Scientist: The target is the SbsA Ig-like domain-containing protein from Pseudothermotoga.

Target sequence: MQQVYVLSFTTGSVASPPEIFWTSPRDSEENVALNSFLYVRFNKKISQGPNWEQIVLKTEAGQTVQIQKLISYETQLEIRPLERLKPNTVYLLTLPAGCVIEPTGATFQSTTIIKFRTEYRSGSI

Starting minibinder sequence: QEELSEEERERLARRGERTMREFDRAAREHNREVEREEDEEERERILRRFGRRFDRLMRQVRSYSRRLGVRFAHGRRIRAAQ

Colleague: All the structures and outcomes we discuss are a model's predictions, plausible but unverified by measurement.

Scientist: Binder Q1, at the N-terminal tip, has no steady contact with the target. How does Q1V compare with the starting design?

Colleague: It probably underperforms, so the starting design remains the running best. The variant cannot be placed reliably on the target, which leaves no contacts to explain the loss.

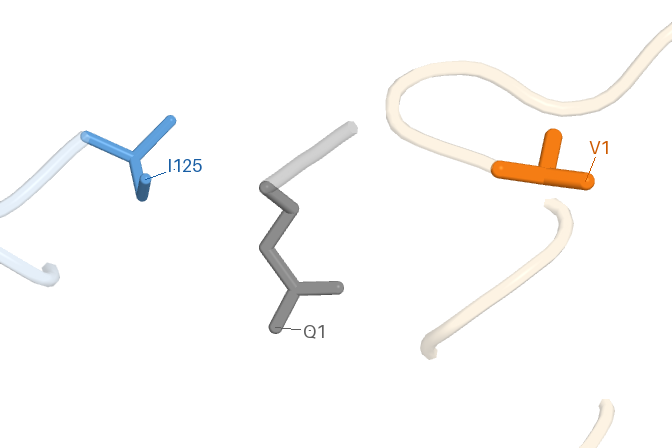
Q1V is overlaid on the earlier design's pose near target I125, with the old side chain gray, the new one orange and the target residue blue. Throughout, dashed lines are the polar contacts of just the one model drawn; some don't hold up in repeat predictions, and the text doesn't count them.

Scientist: Binder N31, in the first helix, hydrogen-bonds to target R41, T75 and the backbone of Y73, and rests against T75. What does N31D do to binding?

Colleague: Predicted binding becomes much stronger, and this variant is now the running best. D31 forms a salt bridge with target R41, keeps the bond to T75, and lies against E74, bonding to its backbone. Aspartate adds a negative charge with little change in shape, and pairing it with the arginine likely outweighs repulsion from E74.

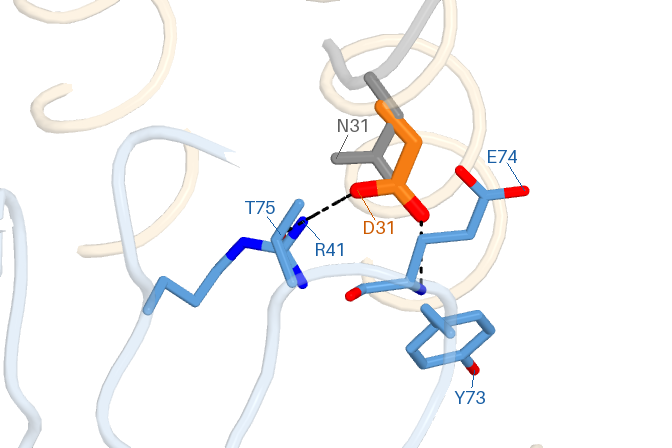
N31D is shown with target R41, Y73, E74 and T75.

Scientist: Binder A73, in the first strand, sits against target F37. Is binding diminished in the A73L variant?

Colleague: Yes, it is predicted to be diminished, so alanine stays. The leucine meets target R80 instead of F37, and binder H74 stops packing against target Y73. The larger side chain may not fit where the methyl group does, displacing its neighbour.

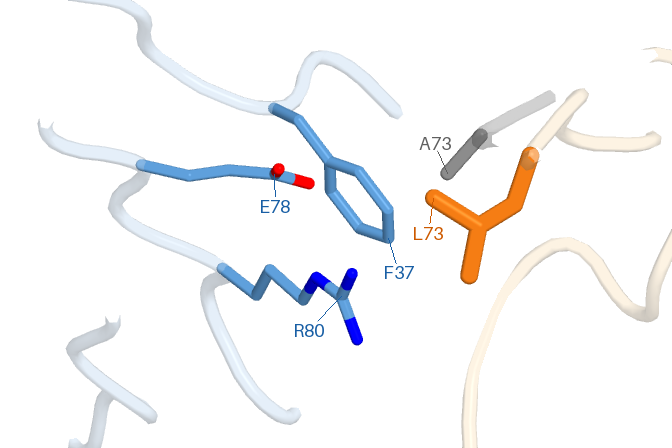
A73L is shown with target F37, E78 and R80.

Scientist: Binder F54, in the second helix, presses against target F21, W22 and R41. Suppose someone swaps in F54L. Is that an upgrade?

Colleague: No, a large predicted downgrade, and phenylalanine stays. Leucine still reaches target F21 and W22, but not R41. In the first helix, binder A27 loses target Y73, and D31 loses its packing and backbone bond with target E74. The broad ring probably fills this aromatic patch in a way that helps seat both helices.

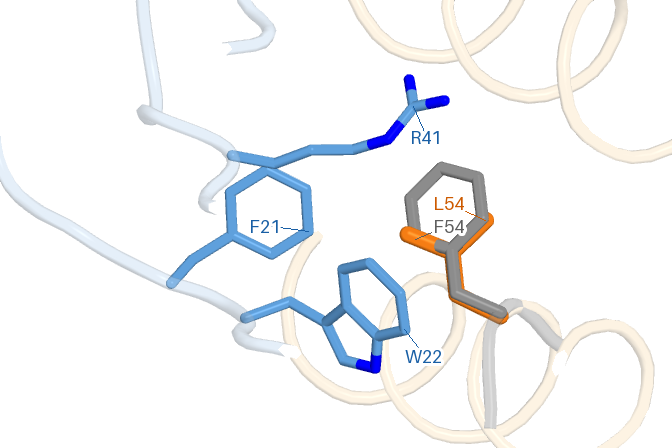
F54L is shown with target F21, W22 and R41.

Scientist: Binder Q82, at the C-terminus, makes no lasting target contact. How does Q82P compare with the running best?

Colleague: It probably matches it, and is not carried forward. The proline only grazes target R84, so there seems little to gain or lose here.

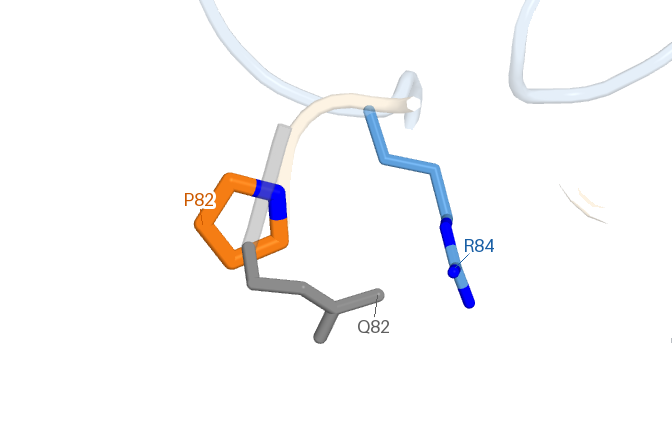
Q82P is shown with target R84.

Scientist: Binder R71, in the first strand, hydrogen-bonds to the backbones of target N35 and P81 and lies against N35 and F37. What consequence does R71E have?

Colleague: Essentially none; predicted binding is about the same, so the running best stands. Glutamate packs against target N35, S36 and F37 without those backbone bonds, and binder R66 loses its salt bridge to target E119. Tolerance of the reversal suggests that position 71 does not need a positive charge.

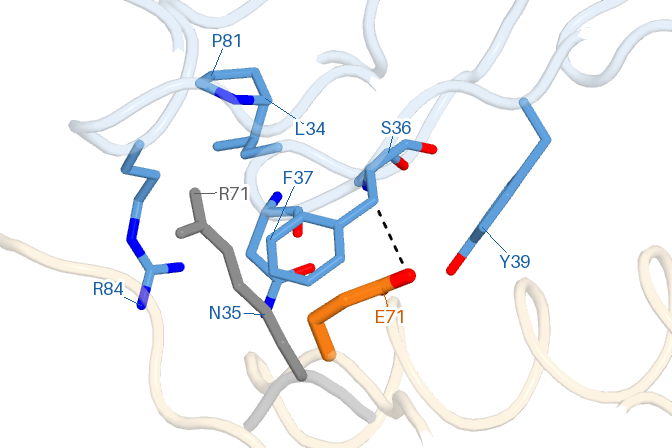
R71E is shown with target residues including N35, S36, F37 and P81.

Scientist: Binder R66, in the second helix, bonds to the backbone of target N31, packs against A33 and E119, and makes that salt bridge. Is binding diminished with R66V?

Colleague: Yes, sharply in the model, so arginine stays. Valine merely brushes target A33. Binder F23 gains contact with target Y73, but binder D31 loses its bond to the target E74 backbone. Valine is probably too short to replace arginine, and its side chain cannot form hydrogen bonds.

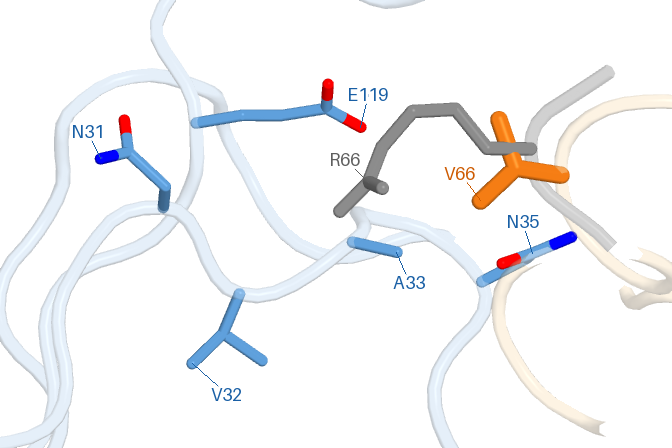
R66V is shown with target residues including N31, A33 and E119.

Scientist: Binder F23, in the first helix, rests on target W22 and Q76. Would F23V be an upgrade?

Colleague: No, it is expected to be a large downgrade, and is set aside. The model finds no dependable bound arrangement, so the new contacts are unknown. Losing the ring against target W22 is a plausible cause, and valine's branching also suits helices poorly.

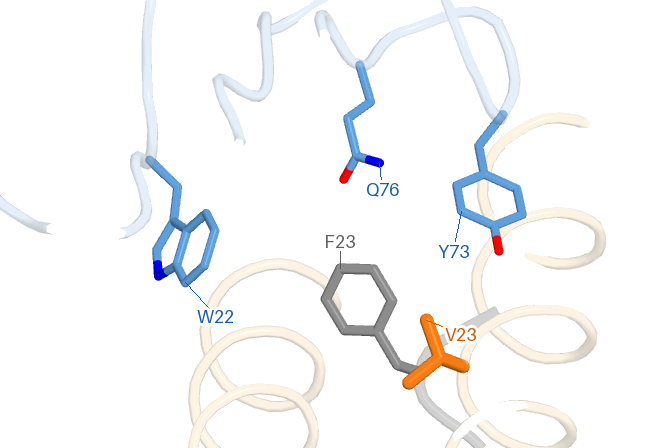
F23V is shown with target W22, Y73 and Q76.

Scientist: Binder R62, in the second helix, lies against target S24 and hydrogen-bonds to both its side chain and its backbone. How does R62Y fare against the running best?

Colleague: It probably underperforms by a wide margin, so arginine remains. Tyrosine bonds to the target S24 side chain and F37 backbone and packs against S24 and S36. The S24 backbone bond goes, as does the packing of binder H74 on target Y73. These changes don't fully explain so large a loss, though a rigid ring may be a poor substitute for a flexible, charged group with several hydrogen-bond donors.

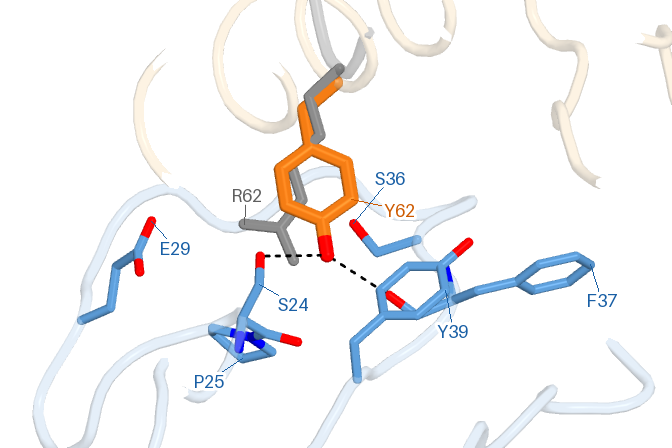
R62Y is shown with target residues including S24, S36 and F37.

Scientist: Back to binder R66, which reaches target A33, E119 and the N31 backbone. What does R66L do to binding?

Colleague: Computed binding becomes much weaker, and arginine is again retained. No trustworthy placement emerges for this variant. Leucine suits helices well, so its failure alongside valine suggests that the site needs arginine's reach and polar tip.

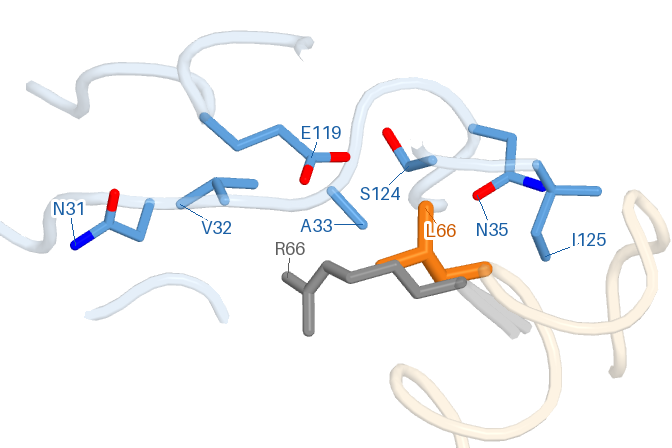
R66L is shown with target residues including N31, A33 and E119.

Scientist: Binder M58, within the second helix, packs against target Y39. Is binding diminished in the M58P variant?

Colleague: Yes, the prediction is a steep drop, so methionine stays. Proline touches target Y39 and S24, but binder A73 loses its packing on target F37, and binder H74 on target Y73. Proline lacks the backbone hydrogen a helix needs, so it may distort this one and shift the segment beyond.

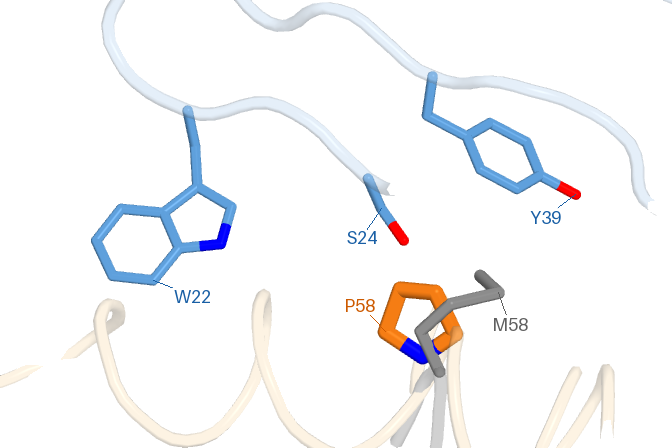
M58P is shown with target W22, S24 and Y39.

Scientist: Take binder F23 again, against target W22 and Q76. If someone swaps in F23W, is that an upgrade?

Colleague: No, a predicted downgrade, though milder than with valine, and phenylalanine stays. Tryptophan keeps target W22 but trades Q76 for Y73, while binder H74 loses its packing on that tyrosine. Together, the two variants suggest that the site prefers a ring of phenylalanine's size.

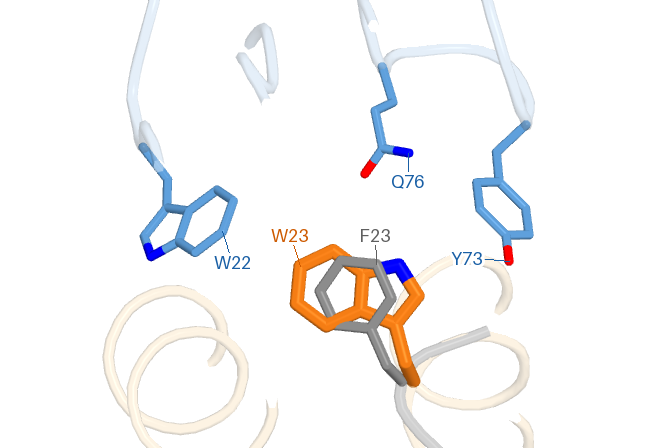
F23W is shown with target W22, Y73 and Q76.

Scientist: Binder R71 still lies against target N35 and F37 and bonds to the N35 and P81 backbones. How does R71F compare with the running best?

Colleague: It probably outperforms it, and joins N31D in the new running best. The ring packs against target N35, S36, F37 and R84. Binder A81 gains a backbone-to-backbone bond with target L82, although the arginine's bonds disappear, as do those from the binder S65 and V70 backbones to target N35. Glutamate also reaches N35, S36 and F37 without benefit, so the gain may come from a broad nonpolar face that extends to R84.

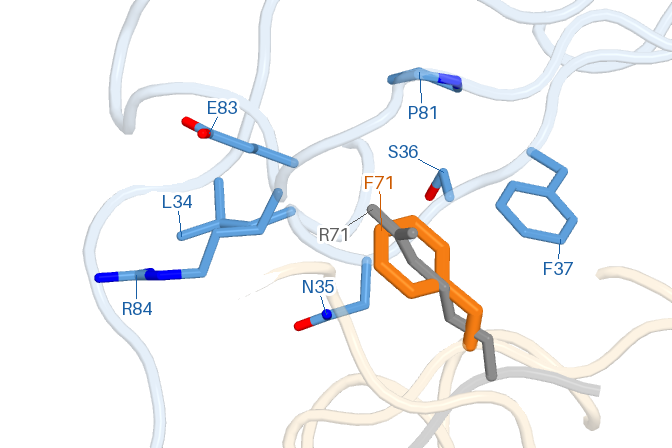
R71F is shown with target residues including N35, S36, F37 and R84.

Scientist: Binder I78, in the second strand, also sits against target F37. What consequence does I78W have?

Colleague: Modelled binding becomes stronger, and the running best takes on this substitution too. Tryptophan only skims target F37 and R80, so its own contacts hardly explain the gain. Elsewhere, binder M58 picks up target W22, and binder A81 exchanges its backbone bond with target L82 for packing against F37 and L82. The bulky ring may help indirectly, by changing how the binder settles.

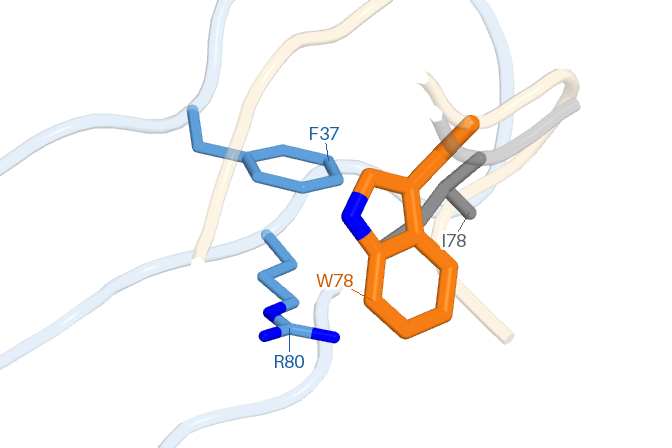
I78W is shown with target F37 and R80.

Scientist: Binder R25, in the first helix, has no consistent contact with the target. Is binding diminished with R25E?

Colleague: No, it is predicted to be about the same, and the running best is unchanged. Glutamate makes no steady contact either, though binder R62 gains packing against target A33. The position is probably too far from the target for its charge to matter.

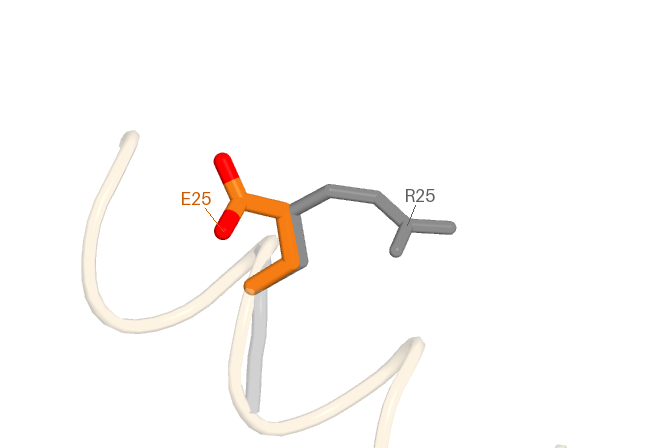
R25E is shown with no target residue near enough to draw.

Scientist: In the running best, binder Q1 lightly brushes target R121 and S124. Would swapping in Q1D be an upgrade?

Colleague: No, more of a wash in the prediction, so glutamine stays. Aspartate hydrogen-bonds to target S122, while binder D31 sits close to the like-charged target E74. A bond at an exposed, probably mobile chain end may be worth little.

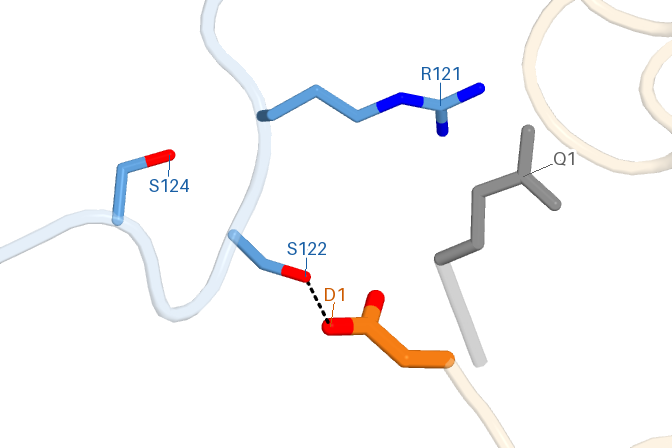
Q1D is shown with target R121, S122 and S124.

Scientist: Which design comes out best overall?

Colleague: It is N31D+R71F+I78W, predicted to bind far better than the starting design, with a confidently modelled interface.

Its sequence: QEELSEEERERLARRGERTMREFDRAAREHDREVEREEDEEERERILRRFGRRFDRLMRQVRSYSRRLGVFFAHGRRWRAAQ

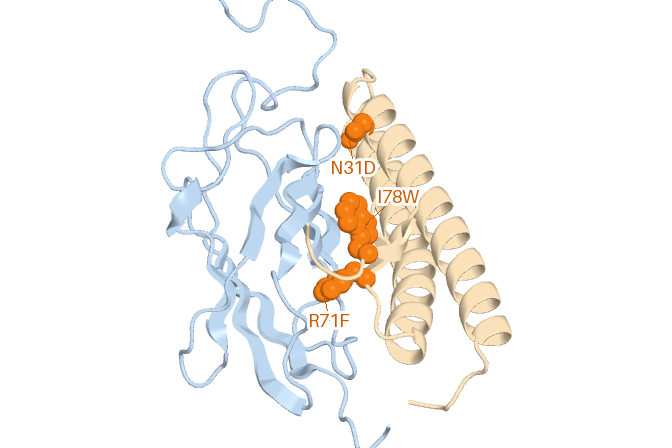
The whole final complex is shown with the target pale blue, the binder pale orange and the side chains that differ from the start as orange spheres.

Scientist: So what does this target want from a binder?

Colleague: The predictions favor aspartate at binder position 31, pairing with target R41 and bonding to the loop at E74 and T75. Nearby, they favor phenylalanine at binder positions 23 and 54, covering the aromatic patch of target F21 and W22. Along the second helix, they prefer methionine at 58, against target Y39, and arginines at 62 and 66, which reach the target backbone at S24 and N31. Around target F37, they favor a small alanine at binder position 73, with phenylalanine at 71 and tryptophan at 78, the latter perhaps acting indirectly.

They disfavor valine or tryptophan at binder position 23, leucine at 54 or 73, proline at 58, tyrosine at 62, and shorter nonpolar side chains at 66. The substitutions tried at position 25 and the chain ends bring no predicted gain, and valine at position 1 is best avoided.